Side chains at the interface of a minibinder and an axolotl galectin

The target was a galectin-3-like protein from the axolotl, Ambystoma mexicanum, and the sequence used may be one domain of it.

Target sequence: MLYFIAVCLLFIKMGSAEEPFRMDFNGGLQPGTLVTVHAVIPENSQRFAIEFHRDPSNIPVHINARFDYTKKLYTICNTMINGKWGTEQETHGNFPFKHGRPSKIDIDCEEEEFKMYVDNKLYLTYKPRTGPLRSIKYLTVMGATTVMVVCAPK

Starting binder, 63 residues: MVDKVLKKFLKAAREQARELHKKGIRVLKGPIRIRAPDGSNVYYLVTIRFDEDDEEKENVKRL

Predicted starting complex, target first:
């Protein structure tokens, strides 16, 4: 089996403030897409977030891992509709995110639910409260120093 | 040290590409953003393609 790897430098952007990673879904997010995020979360990050956007005020899927250094590690999922957040869905226990090394995060995107795996173990599910998935135009990632995103059909 | 970070992510990408190839997916492509120590962001596009062209299949068949 042969493979070819191409790496193309796109650009260098100077800045002192953390800028969220953004990747557009050409034609919108297709149902059945597997979205994989490879990320390194730095030691000083208190939050790591992946958001699936229709636009800046409409976020069908918001996933926010919270590193409370005092006692609590948990993840919330929520939906923003016309600038307003709904009720948070909290996931406690079996927190899989670690600082300082690559994490592999697989998100199986279906109309009825998103399933999120971290390092190949199912961690949470979330039902988007607004659709269709094809209205989702881009993904953002915050709280990581290095991010790679790849998409594949199922 | 951007080169070393890129190498680690390429290794992860190759591992994922092998998994997806078992499902018939022949191309894996995606952007990488790396924050350099000076605070700049460096963006790359990575493409991994598994070639099983008809010529290669013909050369291997009946061995």
């Amino acid at each position: 089996m042969l493979y070819f790897i191409a790496v193309c430098l796109l650009f260098i952007k100077m800045g002192s403030a953390e800028e969220p990673f953004r990747m557009d879904f050409n034609g919108g997010l297709q149902p059945g897409t597997l979205v994989t995020v490879h990320a390194v979360i730095p030691e000083n990050s208190q939050r790591f977030a992946i958001e699936f956007h229709r636009d800046p005020s409409n976020i069908p899927v918001h996933i926010n891992a919270r590193f409370d250094y005092t006692k609590k590690l948990y993840t919330i999922c929520n939906t923003m509709i016309n600038g307003k957040w709904g009720t948070e869905q909290e996931t406690h226990g079996n927190f899989p995110f670690k600082h300082g090394r690559p994490s592999k995060i697989d998100i199986d995107c279906e109309e009825e639910e998103f399933k999120m795996y971290v390092d190949n173990k199912l961690y949470l599910t979330y039902k988007p409260r607004t659709g269709p998935l094809r209205s989702i135009k881009y993904l953002t990632v915050m709280g990581a120093t290095t991010v790679m995103v790849v998409c594949a059909p199922k | 040290m951007v080169d070393k970070v890129l190498k680690k992510f390429l290794k992860a990408a190759r591992e994922q590409a092998r998994e997806l190839h078992k499902k018939g997916i022949r191309v894996l492509k995606g952007p990488i953003r790396i924050r350099a120590p000076d605070g700049s962001n460096v963006y790359y596009l990575v493409t991994i393609r598994f070639d099983e062209d008809d010529e290669e299949k013909e050369n291997v068949k009946r061995l």

The site lay on the target's strands, chiefly T145 to P153 and T36 to V40, with F21, M23 and loop residue P102 alongside. The binder's first helix rested on this largely nonpolar surface, while its first strand formed backbone hydrogen bonds with target T145, V147 and V149. Its second strand ran along the target's N-terminal segment.

All structures and binding changes here were computed by a model that judged predicted interfaces, and none was measured. Each step made one or more swaps in the baseline, the best binder up to that point.

The first step changed V to E at position 42, Y to F at 44 and R to E at 49, all in the second strand, and scored far below the baseline. V42 had grazed target L9, F11 and I12, Y44 had rested on target V7 and L9, and R49 had shared a backbone hydrogen bond with target F4. The variant could not be placed reliably. Two new acids may have suited this greasy segment poorly, but no swap was tested alone.

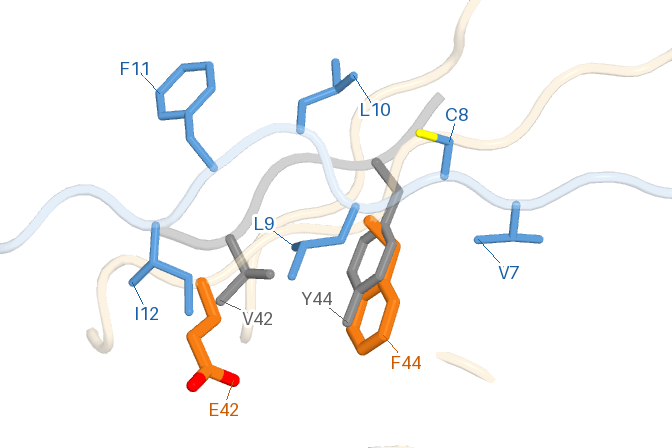
Y to F at 44 and V to E at 42 are overlaid on the earlier pose beside target V7 to I12, with old side chains gray, new ones orange and target residues blue. Here and below, any dashes link polar atoms that lie close in one sampled model; the description keeps to bonds found in a majority of the models.

Swapping I to E at loop position 25 brought a large predicted loss. The isoleucine had leaned on target P153, and the variant had no dependable binding geometry. A proline ring offers nothing to offset a charge, which may have mattered in this baseline.

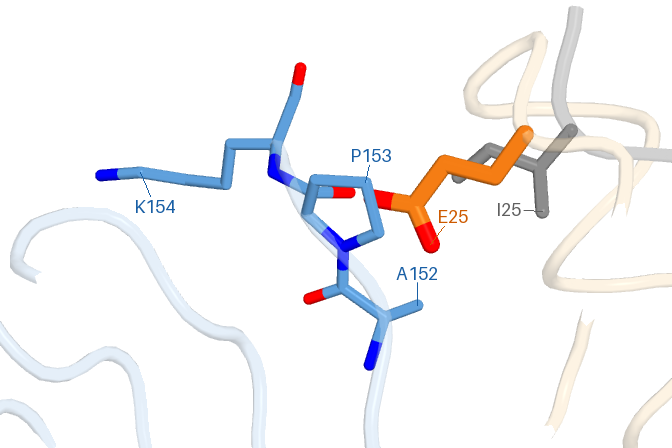
I to E at 25 is overlaid on the earlier pose near target A152, P153 and K154.

With Q to V at position 16, in the first helix, the design was a far poorer predicted binder. Glutamine had hydrogen-bonded to target T36 and H38. Valine is shorter and its side chain cannot form such bonds, a plausible reason why the modelled complex became uncertain.

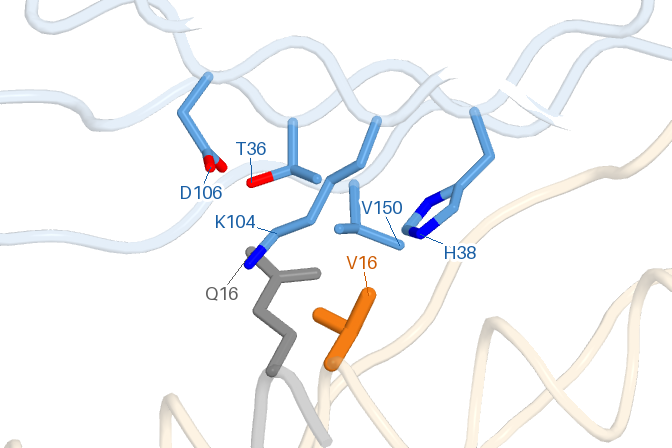
Q to V at 16 is shown with target T36, H38 and V150.

Next came L to Q at position 45, in the second strand, a large predicted gain that became the baseline. Leucine had contacted target L10 and made a backbone hydrogen bond with target C8, whereas glutamine held no lasting contact. The binder shifted, and its R14 and H21 let go of target Y3, I5 and M1. Lost contacts do not readily explain a gain, though a polar residue here may have favored an arrangement less dependent on the target's N-terminus.

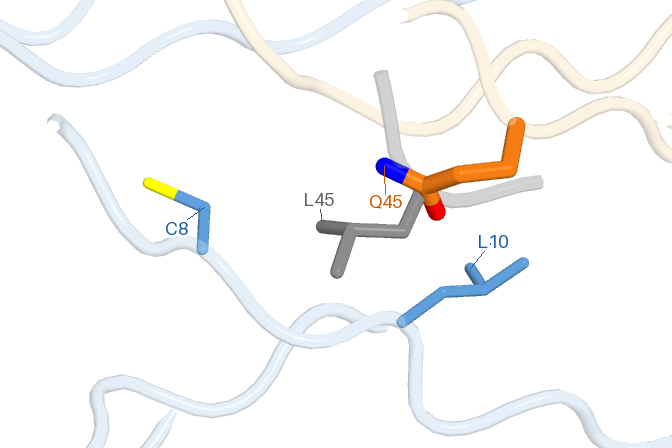
L to Q at 45 is shown with target C8 and L10.

Three strand swaps, R to M at position 35, G to V at 39 and Y to R at 43, underperformed heavily in silico. M35 kept the backbone pairing with target T145 and touched target E18, but lacked arginine's hydrogen bond to the backbone of target A17. Neither V39 nor R43 found a steady partner, and binder F9 lost target A39 as the pose moved. The missing hydrogen bond was one possible cause among several.

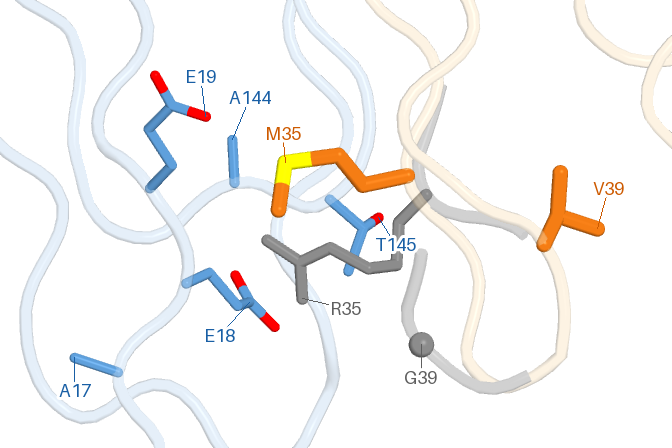
R to M at 35 and G to V at 39 appear with target A17, E18 and T145.

Changing R to L at loop position 26, with L to F at 28 and R to I at 33 in the first strand, was predicted to impair binding severely. R26 had been free of the target, and L28 had lain against target V150. R33 had covered target F21 and hydrogen-bonded to the backbone of target E19 and A144, which an isoleucine side chain cannot do. That loss may have contributed, but there was no trustworthy pose to inspect.

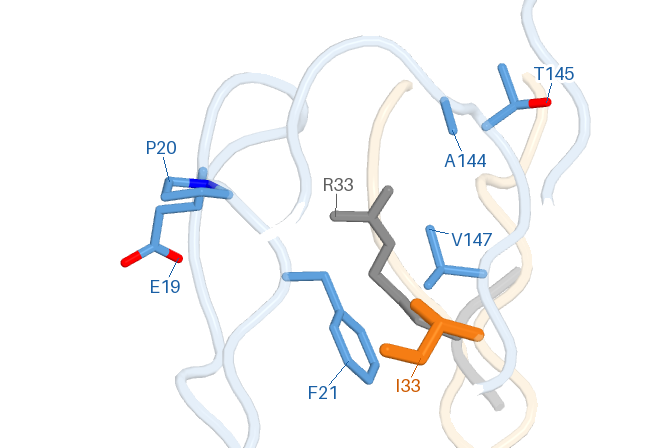
R to I at 33 is overlaid on the earlier pose near target E19, F21 and A144.

The helix swap F to R at position 9 scored far below the baseline. The ring had nestled among target H38, A39, V40, P102, T146 and M148, and the variant's placement was unresolved. This mostly nonpolar patch probably could not accommodate a flexible, charged side chain.

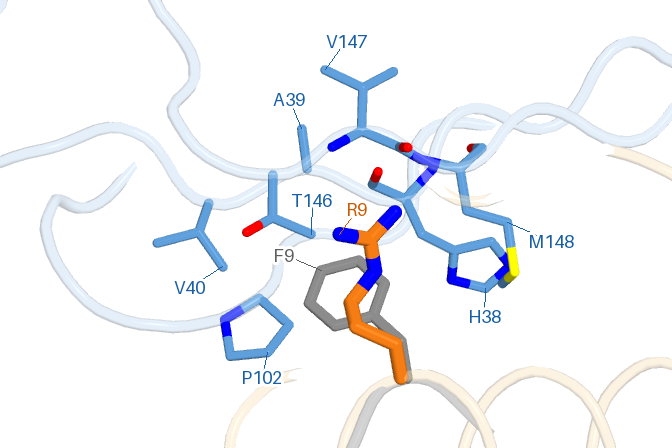
F to R at 9 is overlaid on the earlier pose among target H38, V40, P102 and M148.

I to Y at position 32, in the first strand, gave a large predicted loss. Isoleucine had sat against target M148, and with tyrosine no convincing complex emerged. The bulky ring may have crowded the space beside the paired strands.

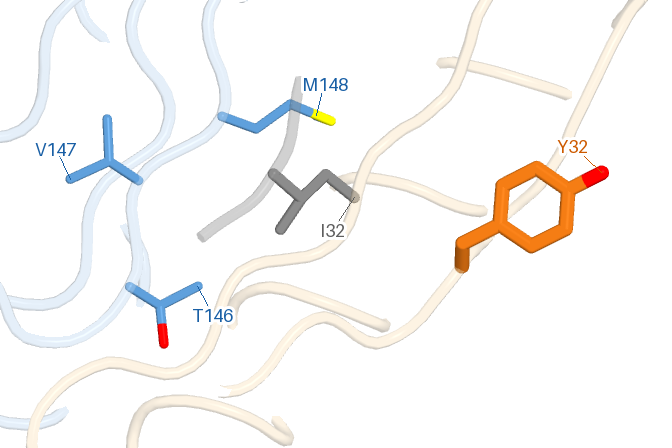
I to Y at 32 is overlaid on the earlier pose beside target T146, V147 and M148.

Swapping E to Q at helix position 19 left predicted binding about level, and the baseline stayed. Neither side chain engaged the target steadily, so the charge seemed unimportant, although binder F9 lost its contact with target A39.

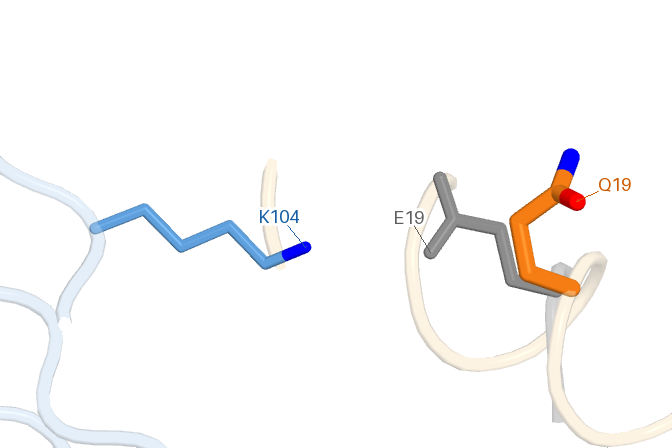
E to Q at 19 is shown with target K104.

The next step combined G to E at position 24, I to L at 25 and V to I at 27, and gave a much poorer predicted binder. In the loop, L25 still met target P153, while positions 24 and 27 had no stable target contact before or after. The contacts did not explain the result, though the loop may have needed glycine's backbone freedom.

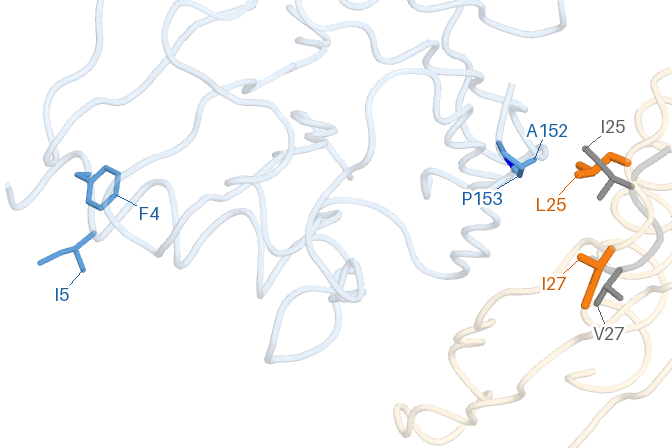
I to L at 25 and V to I at 27 appear with target F4, I5, A152 and P153.

Together, K to E at position 23, L to H at 28 and L to F at 63 underperformed by a wide margin in silico. Helix residue K23 and terminal L63 had lacked steady partners, whereas L28 had covered target V150. Suspicion therefore fell on placing polar histidine against valine, but that swap was not isolated and the new pose was unreliable.

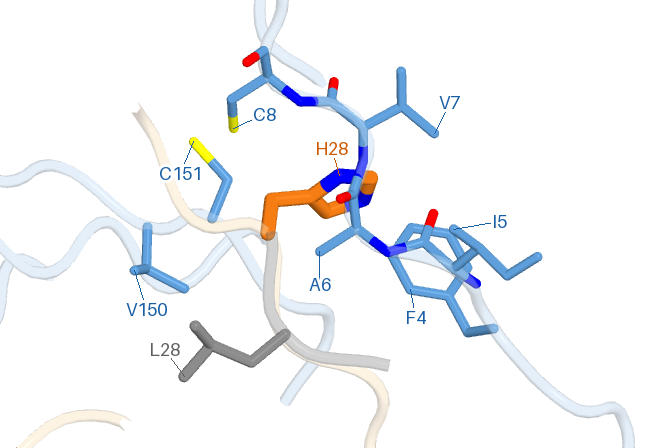
L to H at 28 is overlaid on the earlier pose near target V150, C151 and F4 to C8.

In the first strand, G to A at position 30, I to L at 32 and A to R at 36 were jointly predicted to improve binding, and all were carried forward. Glycine had only brushed target V149, but A30 reached target M148, which L32 also contacted. R36 skimmed target I12. The pose shifted, bringing binder L10, R14 and H21 against target V7, Y3 and M1. Fuller nonpolar cover of target M148 was a reasonable explanation, though no single swap could be credited.

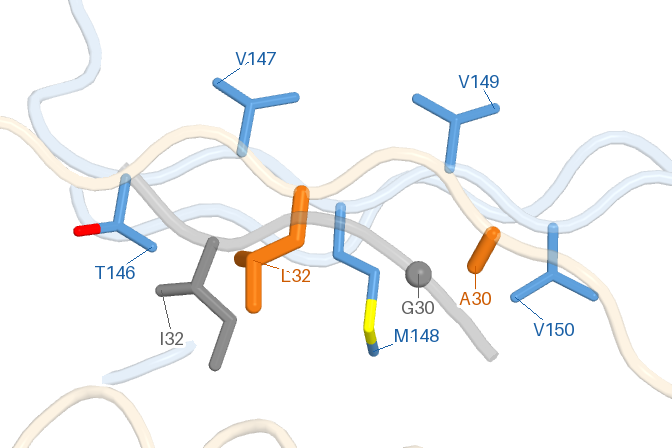
I to L at 32 and G to A at 30 are shown along target T146 to V150.

Changing I to S at position 34, in the same strand, scored about even with the baseline and was not kept. Both residues made only glancing contact with target T145 and T146, so the larger one apparently added little. The binder moved, with its V5 and F9 gaining contacts with target V40 and V147, and its helix giving up those with target V7, Y3 and M1.

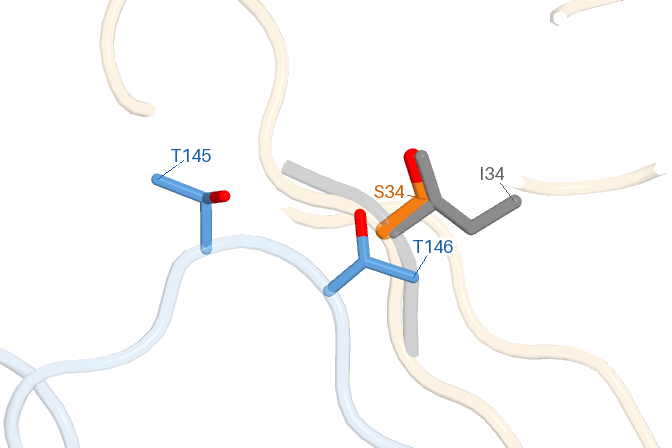
I to S at 34 is shown with target T145 and T146.

F to L at position 50, in the second strand, produced a predicted loss. Phenylalanine had touched target M1 and Y3, while leucine touched target Y3 and I5. The helix gained some contacts in the shifted pose and lost others, including binder A13 against target M148, so the cost may have been indirect.

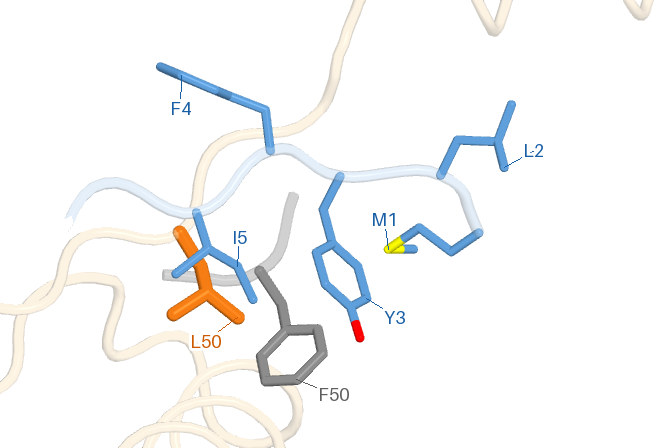
F to L at 50 is shown with target M1 to I5.

The swap V to T at helix position 5 outperformed the baseline in silico and replaced it. Both side chains lay against target T146. Threonine keeps valine's branched shape and adds a hydroxyl, which may suit a partly polar neighbour, although no new hydrogen bond was seen. The binder also shifted, and its helix released target V7, Y3 and M1.

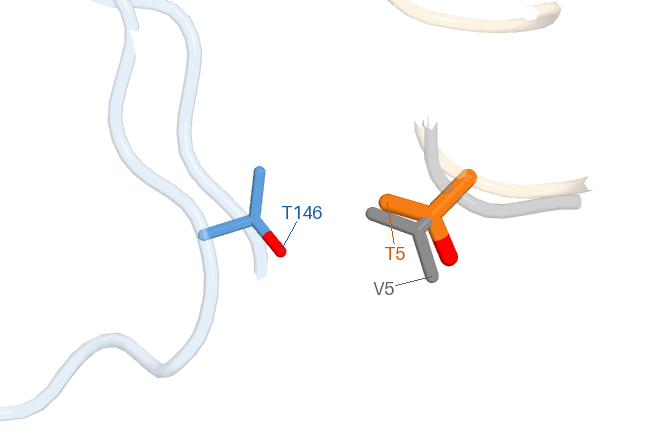
V to T at 5 is shown with target T146.

A step with A to Q at position 13, I to F at 25 and L to V at 32 scored far below the new baseline. F25 and V32 retained their target partners, P153 and M148. In the helix, however, Q13 only grazed the methionine that alanine had fitted against, binder F9 lost target V40, and binder Q16 lost its bond to target T36. The longer glutamine may have pushed the helix off the surface, though the other swaps could have contributed.

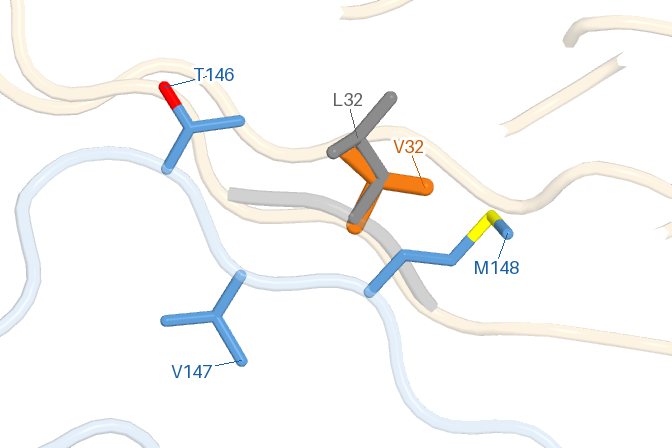
L to V at 32 is shown with target T146, V147 and M148.

Combining Q to D at position 16, I to E at 25 and N to F at 41 was predicted to impair binding. The shorter D16 kept the hydrogen bond to target H38 but lost that to T36. E25 still met target P153, so glutamate there did not always prevent a defined pose. The binder shifted, and F41 in the second strand gained target G15, S16 and T145 and a backbone bond to target K13. These additions apparently did not repay the costs.

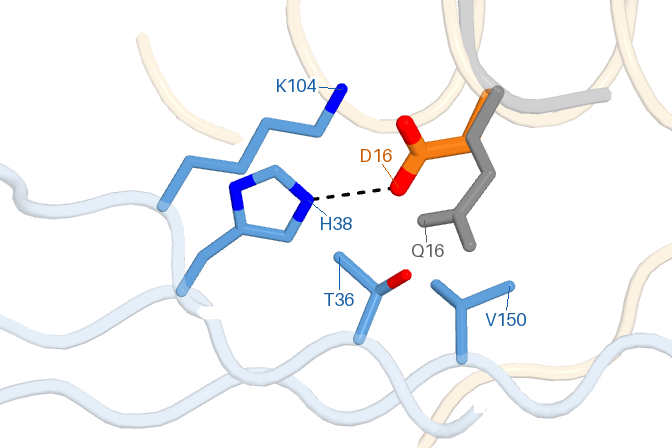
Q to D at 16 appears with target T36, H38 and V150, with the old binder overlaid on the new pose.

A to S at position 13 made no clear difference to predicted binding, and the baseline was retained. Serine stayed against target M148, although binder F9 lost target A39. Small size seemed to matter more here than strict nonpolarity.

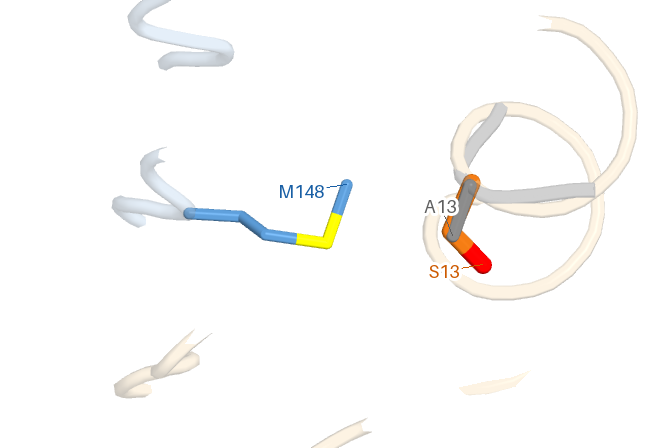
A to S at 13 is shown with target M148.

On its own, I to L at position 25 roughly tied with the baseline in silico and was not adopted. Leucine traded the contact with target P153 for a faint one with A152, and binder R35 gained a salt bridge to target E18. This tolerance suggested that the earlier predicted loss involving L25 owed more to the swaps at 24 or 27, though the baseline had since changed.

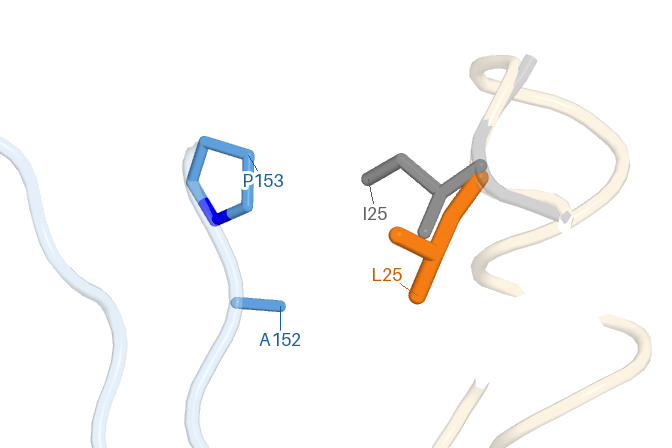
I to L at 25 is shown with target A152 and P153.

The best design overall carried V to T at position 5, G to A at 30, I to L at 32, A to R at 36 and L to Q at 45. It was a far better predicted binder than the start, with a confidently modelled interface.

Final sequence: MVDKTLKKFLKAAREQARELHKKGIRVLKAPLRIRRPDGSNVYYQVTIRFDEDDEEKENVKRL

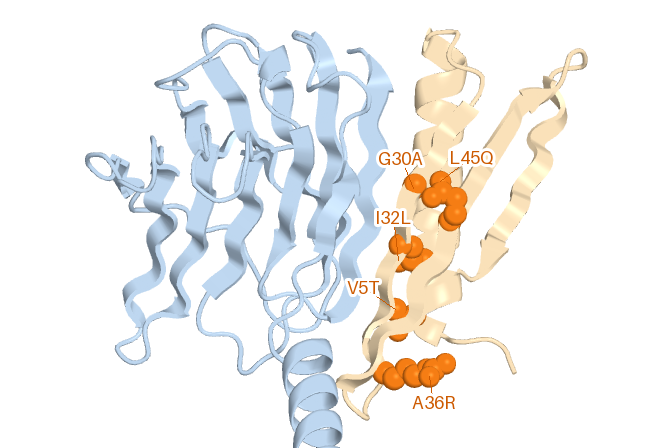
The final complex shows the target in pale blue and the binder in pale orange, with side chains that differ from the start as orange spheres.

For this target, the predictions favored a binder strand paired with the backbone of target T145, V147 and V149, and a helix covering the adjacent side chains. On the helix, they favored aromatic F9 in the nonpolar patch, threonine over valine at 5, a small residue at 13, and Q16 reaching both target T36 and H38. On the strand, the preferred design set compact nonpolar A30 and L32 against target M148, L28 against target V150, and P31 against target F21 and M23. It also kept arginines at 33 and 35, although most strand evidence came from combined swaps and P31 was never varied. Isoleucine or leucine served at 25, and glutamine was strongly preferred to leucine at 45.

The predictions argued against charge at binder position 9 and probably 25, a bulky ring at 32, and removing hydrogen bonds at 16. Extra contact with the target's N-terminal segment was no reliable guide to a better predicted binder.